# Refining a minibinder against a Nif11-like leader peptide

The target is a Nif11-like leader peptide family natural product from Cyanophyceae, possibly a single domain of it: MSKENALDFLKQAADNSTLSEQVKEADEKTKIVDLAKQHGFEFSEDDMKKAIPAIKEQPGFFGELAKAVLELFAPAHDDYPATGVQPFTGELGRKH

The starting design is a 94-residue minibinder: SNKRTLEKMIKILRMMYDYIKKSIEEDKDESEKAKRRRERKRRTLKKIEDFRNELEERIKKGEYNLSPAELEELKMRNLPLFFLLIIFMKEDNN

Computed backbone of the complex, before any changes:
Amino acid sequence: MSKENALDFLKQAADNSTLSEQVKEADEKTKIVDLAKQHGFEFSEDDMKKAIPAIKEQPGFFGELAKAVLELFAPAHDDYPATGVQPFTGELGRKH
Amino acid sequence: SNKRTLEKMIKILRMMYDYIKKSIEEDKDESEKAKRRRERKRRTLKKIEDFRNELEERIKKGEYNLSPAELEELKMRNLPLFFLLIIFMKEDNN
């Protein structure tokens, strides 16, 4: 069980037509982790969450979506509602 | 706040929806394989739409007093949809 297994599943699902078809055809009762396990990829839903940082490195829309999903799971201090960040300086000062 | 978290989920679901809808519209292939491919994407659009509607109803009714565990479970429901979108994207770029 690891985030690496979740990442490996994503890499293999695109190339494995049987796995890809089953994932795409799954109804709402079928869990993606159960399908992945049937094909030898053992990971939990928490491992899916832990894999997001590696996925956000992608450019364009996919990277932006991964960042949004990652922010959904961020601790409150990372979301900075409690830090008192000033509007004109914000978190944007970290360009380096 | 729980309400802001639900709103973040709705935004994510809208981003996913728009991507898949555009993917369907740009797929002009008339083969039976392509028609099945678009149909699978439409089923995913319905899953995304149903989840978004559920969240919007919670906000409309003020039903966002959720325990941390309940909120986390809702957040986790985004992950299978995100992974499925990745798989569609890889197929589109194949």

The site is mostly helical. It includes the target's nonpolar Leu10, Ile32, Met48, Ile55, Phe62, Leu65, Leu72 and Phe73, and its charged Lys24, Glu25 and Lys49. All structures and binding effects described here are computed, not measured. Each step mutates the template, the best binder so far.

## 1. Position 76

Asparagine goes in place of Met76, which rests against the target's Glu45 and Phe73 from the binder's third helix. The predicted interaction is far weaker than the template's, and the mutation is dropped. No reliable bound arrangement emerges. A short, polar amide probably cannot cover the aromatic ring as methionine does.

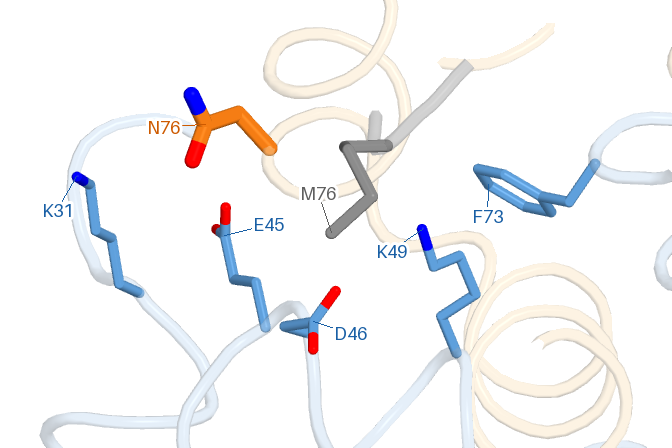
Asn76, overlaid on the template's pose near target Glu45 and Phe73, with the old side chain gray, the new one orange and target residues blue. Throughout, dashed lines are the polar contacts of just the one model drawn; only those that persist from model to model count as bonds in the text.

## 2. Position 20

Leucine goes in place of Ile20, a first-helix residue with no steady target contact. Calculations indicate that this favors complex formation, and the variant becomes the template. Leu20 also makes no steady contact, but the binder's Phe82 now reaches target Val69, and its Met89 reaches target Phe61, while some contacts elsewhere lapse. The benefit may be indirect, since leucine suits helices better than β-branched isoleucine.

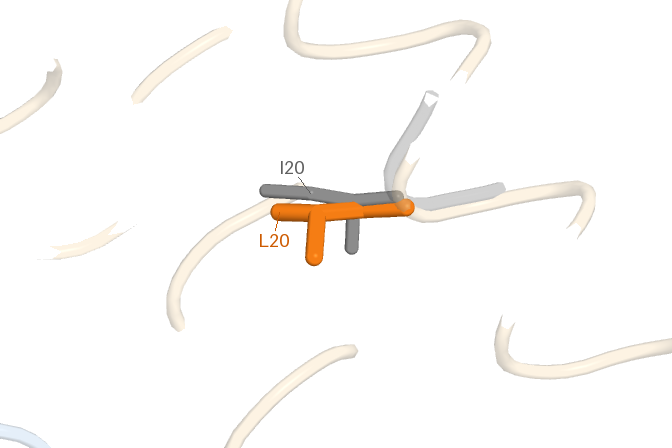
Leucine in place of Ile20, with no target residue close enough to draw.

## 3. Positions 12 and 91

Tryptophan goes in place of Ile12, which lies against target Ala68, Val69 and Leu72. Alanine goes in place of Glu91, which forms a salt bridge with target Lys24. Relative to the template, the variant is predicted to bind much worse, and it is discarded. Trp12 misses Leu72, and Ala91 only grazes target Ala14. An oversized ring, the missing charge pair or both could be responsible.

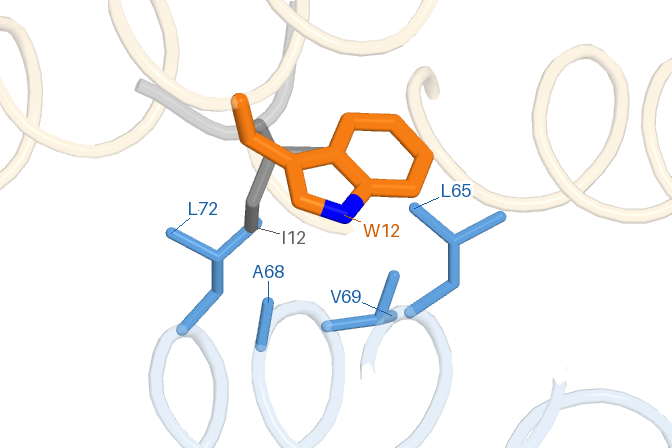
Tryptophan in place of Ile12, beside target Ala68, Val69 and Leu72.

## 4. Position 80

Glutamine goes in place of Pro80, which touches target Ile32 from the third helix. The predicted result is an improvement, giving a new template. Gln80 keeps that contact and adds a hydrogen bond to the Ile32 backbone. This bond probably helps, as may removing a proline from a helix.

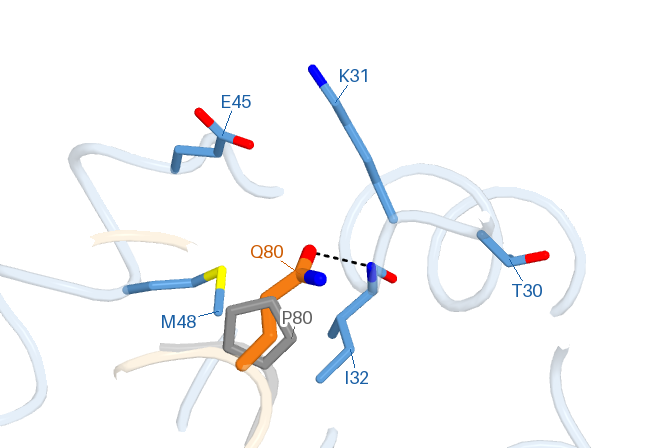
Glutamine in place of Pro80, near target Lys31, Ile32 and Met48.

## 5. Position 80

Leucine goes in place of Gln80, the hydrogen-bonding partner of target Ile32. The mutation is expected to impair binding severely, so glutamine stays. Leu80 still touches Ile32, but its hydrocarbon side chain cannot bond to the backbone. This suggests that the polar group matters, beyond the mere absence of proline.

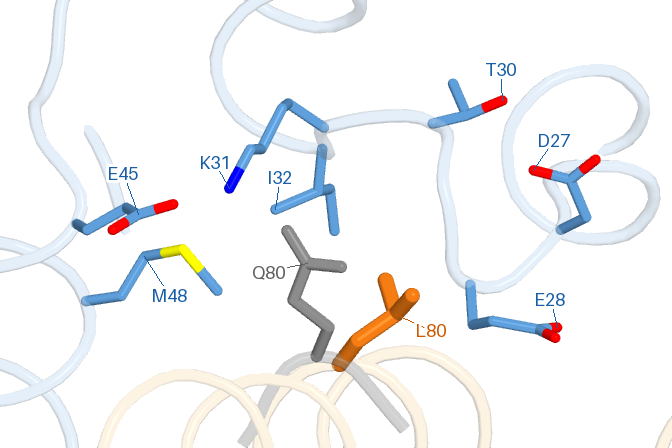
Leucine in place of Gln80, near target Lys31, Ile32 and Met48.

## 6. Position 78

Isoleucine goes in place of Asn78, which leans on target Leu72. The modelled interaction is preserved, and the template stands. Ile78 touches the same leucine, so a more hydrophobic side chain apparently adds little here.

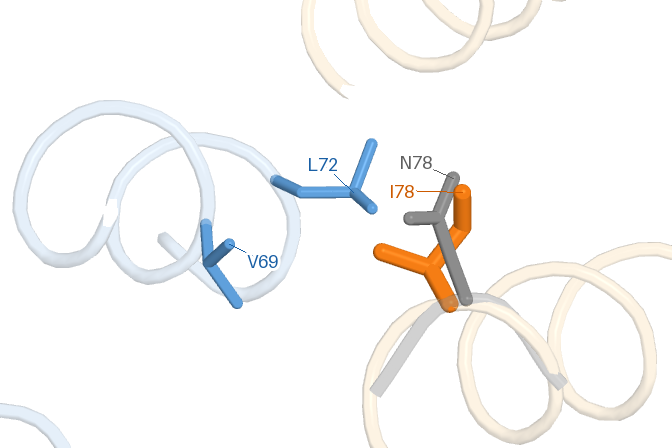
Isoleucine in place of Asn78, beside target Val69 and Leu72.

## 7. Positions 82 and 83

Histidine goes in place of Phe82, which contacts target Ile55, Leu65, Ala66 and Val69. Tyrosine goes in place of Phe83, which contacts target Leu10, Ile32 and Met48. The predicted interaction loses much of its strength, and both phenylalanines are retained. The variant has no dependable docked position. Both mutations bring polar atoms to nonpolar surfaces, a likely cost, though their separate effects are unknown.

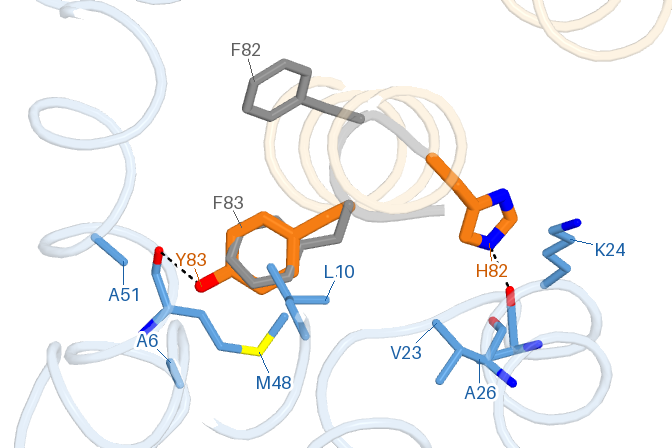
Histidine in place of Phe82 and tyrosine in place of Phe83, with target Ala6, Leu10 and Met48 among the residues drawn.

## 8. Positions 80 and 86

Isoleucine goes in place of Gln80, which bonds to target Ile32, and valine in place of Ile86, which touches target Leu10, Ile55 and Phe62. Calculations indicate that the pair disfavors complex formation, and it is not kept. Ile80 lacks the hydrogen bond, and Val86 falls short of Leu10. The lost bond echoes step 5, but neither mutation is isolated here.

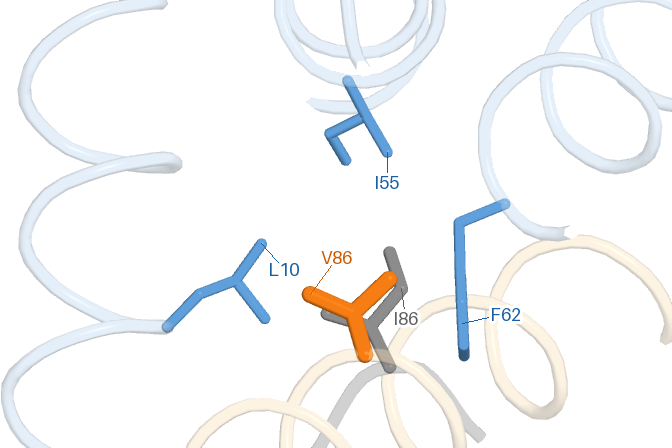
Valine in place of Ile86, facing target Leu10, Ile55 and Phe62.

## 9. Position 86

Aspartate goes in place of Ile86, against target Leu10, Ile55 and Phe62. The variant is predicted to bind about as well as the template, which remains unchanged. Asp86 retains only Phe62, so the contacts do not explain this tolerance. It does make position 80 the likelier cause of the loss in step 8.

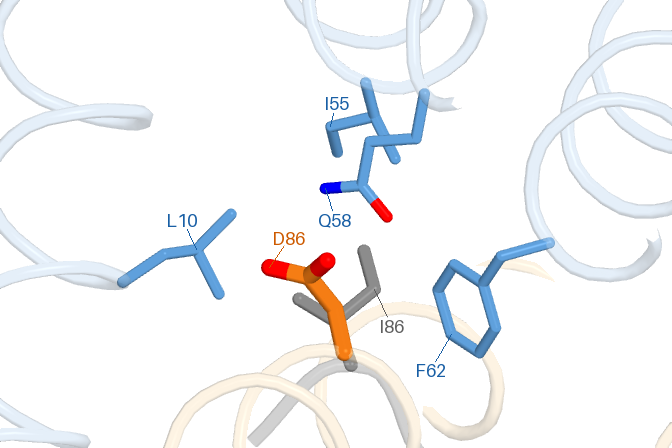
Aspartate in place of Ile86, near target Leu10, Ile55, Gln58 and Phe62.

## 10. Positions 9 and 90

Histidine goes in place of Met9, which touches target Leu72, and leucine in place of Lys90, which touches target Ala14 and Phe62. The computed result is a neutral change, and neither mutation is adopted. The old contacts persist, and Leu90 adds target Leu10. Both effects may be small, or they may cancel.

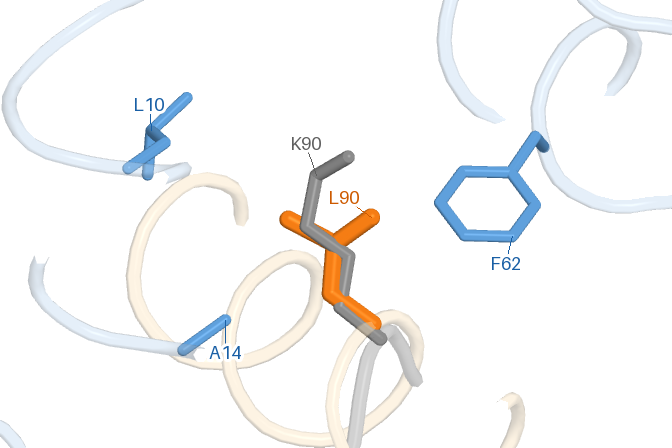
Leucine in place of Lys90, beside target Leu10, Ala14 and Phe62.

## 11. Positions 9 and 87

Threonine goes in place of Met9, beside target Leu72, and valine in place of Ile87, which sits on target Ala13 and Val23. The pair is expected to impair binding and is set aside. Thr9 only brushes Leu72, while Val87 shifts to target Ser20 and Lys24. Either shorter side chain could leave nonpolar surface poorly covered.

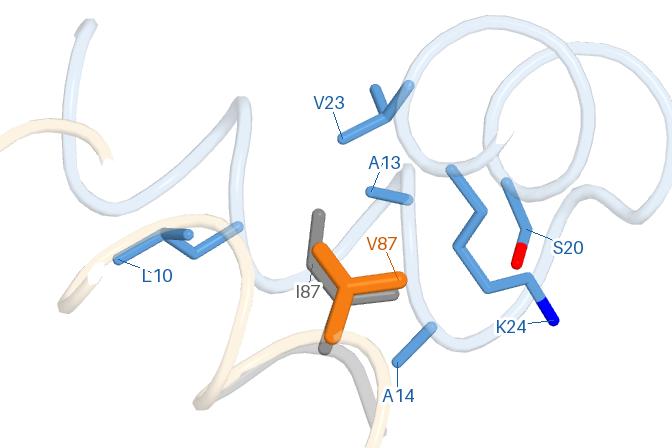
Valine in place of Ile87, near target Ala13, Ser20, Val23 and Lys24.

## 12. Position 84

Tyrosine goes in place of Leu84, which lies against target Val23 and Lys24. The modelled interaction is weakened, so the template is kept. Tyr84 trades Lys24 for target Ile32, and the binder's Met89 and Lys90 lose target Phe61 and Phe62, respectively. The bulky ring may shift how the helix sits.

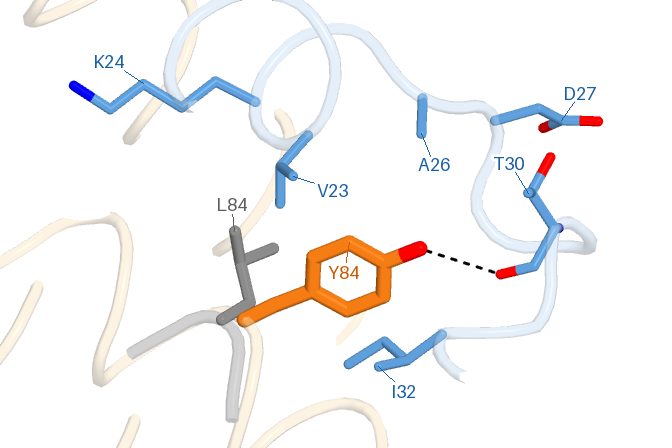
Tyrosine in place of Leu84, near target Val23, Lys24 and Ile32.

## 13. Position 94

Tyrosine goes in place of Asn94, the binder's last residue, which skims target Ala14 and Asp15. The predicted interaction keeps its strength, and the template does not change. Tyr94 finds no steady partner, as might be expected of a loose chain end.

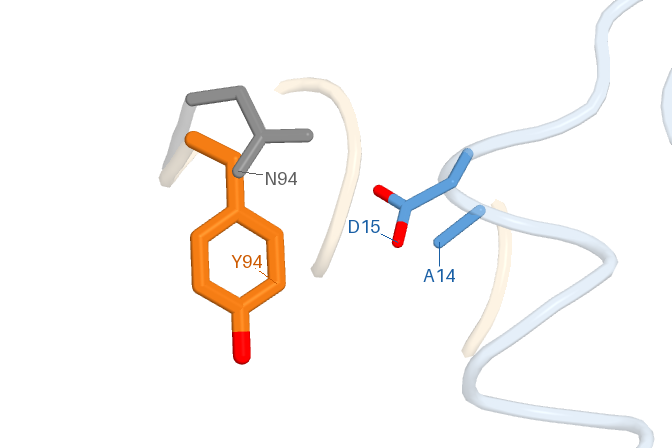
Tyrosine in place of Asn94, near target Ala14 and Asp15.

## 14. Position 87

Leucine goes in place of Ile87, on target Ala13 and Val23. Calculations indicate a neutral effect on complex formation, and isoleucine stays. Leu87 reaches both residues, which suggests that a nonpolar side chain of this size serves with either branching pattern.

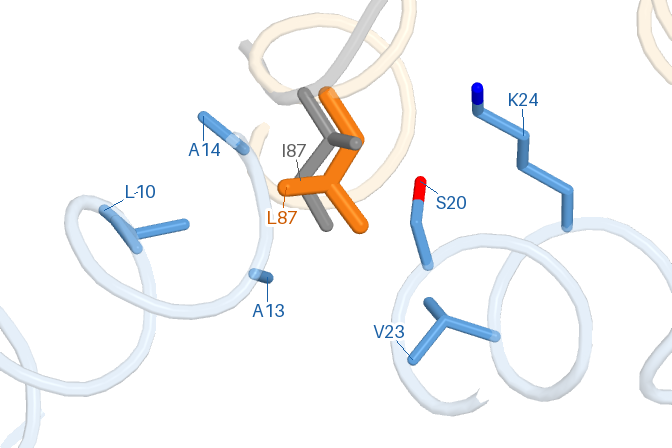
Leucine in place of Ile87, near target Ala13 and Val23.

## 15. Position 43

Lysine goes in place of Arg43, which forms a salt bridge from the second helix to target Glu25. Predicted binding is about the same, so the mutation is not carried forward. Lys43 maintains the bridge, and either positive group seems adequate.

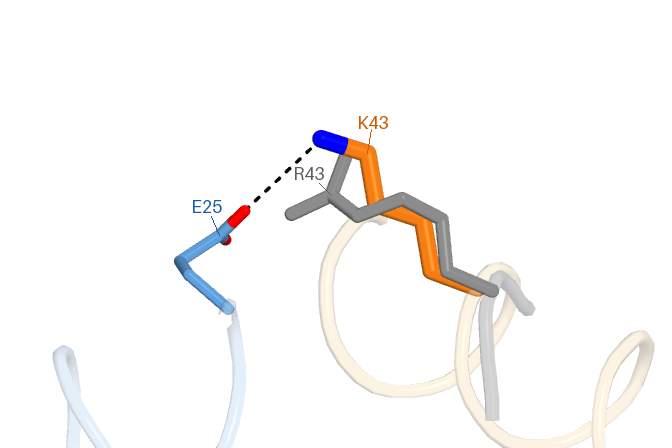
Lysine in place of Arg43, opposite target Glu25.

## 16. Positions 84 and 90

Isoleucine goes in place of Leu84, which touches target Val23 and Lys24, and methionine in place of Lys90, which touches target Ala14 and Phe62. The predicted result is an improvement, and both mutations are kept. Ile84 retains only Lys24, whereas Met90 adds target Leu10 and Lys11 to the old contacts. Broader coverage by flexible methionine may help, but neither mutation is tested alone.

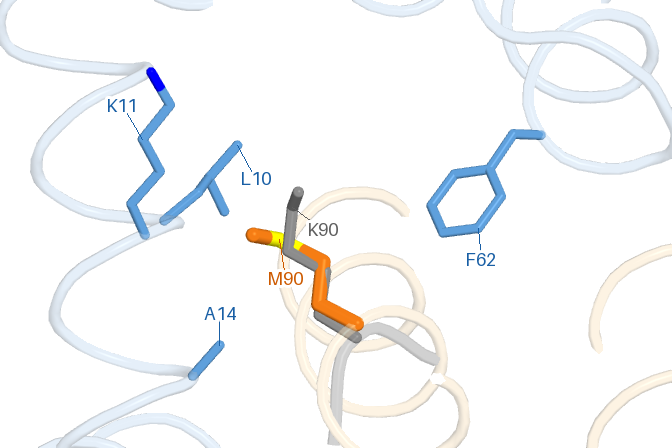
Methionine in place of Lys90, among target Leu10, Lys11, Ala14 and Phe62.

## What the target wants

The best design carries Leu20, Gln80, Ile84 and Met90, and is predicted to bind far better than the starting design: SNKRTLEKMIKILRMMYDYLKKSIEEDKDESEKAKRRRERKRRTLKKIEDFRNELEERIKKGEYNLSPAELEELKMRNLQLFFILIIFMMEDNN

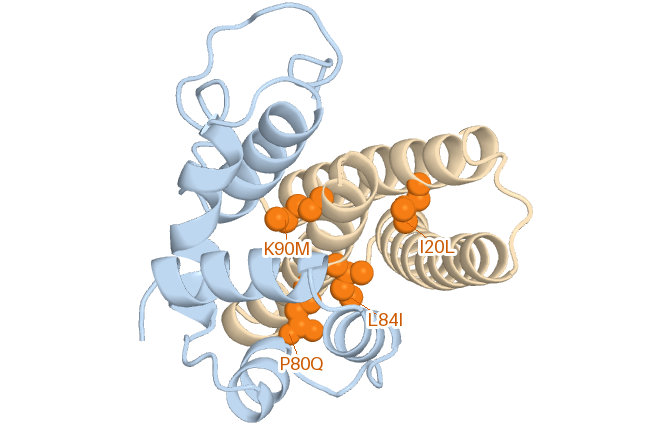
The final complex, with the target pale blue, the binder pale orange and the side chains that differ from the start as orange spheres.

The predictions favor a largely nonpolar third helix on the binder: methionine at 76 against target Phe73, phenylalanines at 82 and 83 against the target's aliphatic surface, and isoleucine or leucine at 87. Isoleucine at 84 and methionine at 90 are favored as a pair. Position 80 prefers glutamine, which can hydrogen-bond to the backbone of target Ile32.

The binder's first helix adds nonpolar contact through Ile12 and Met15, with leucine preferred at 20, away from the interface. Its Arg43 (or lysine), Glu72 and Glu91 pair with target Glu25, Lys49 and Lys24, respectively. Binder positions 78, 86 and 94 tolerate the single substitutions tried.

The predictions argue against asparagine at 76, a purely hydrocarbon side chain at 80 and tyrosine at 84. They also disfavor, as pairs, more polar rings at 82 and 83, shorter side chains at 9 and 87, and tryptophan at 12 with alanine at 91.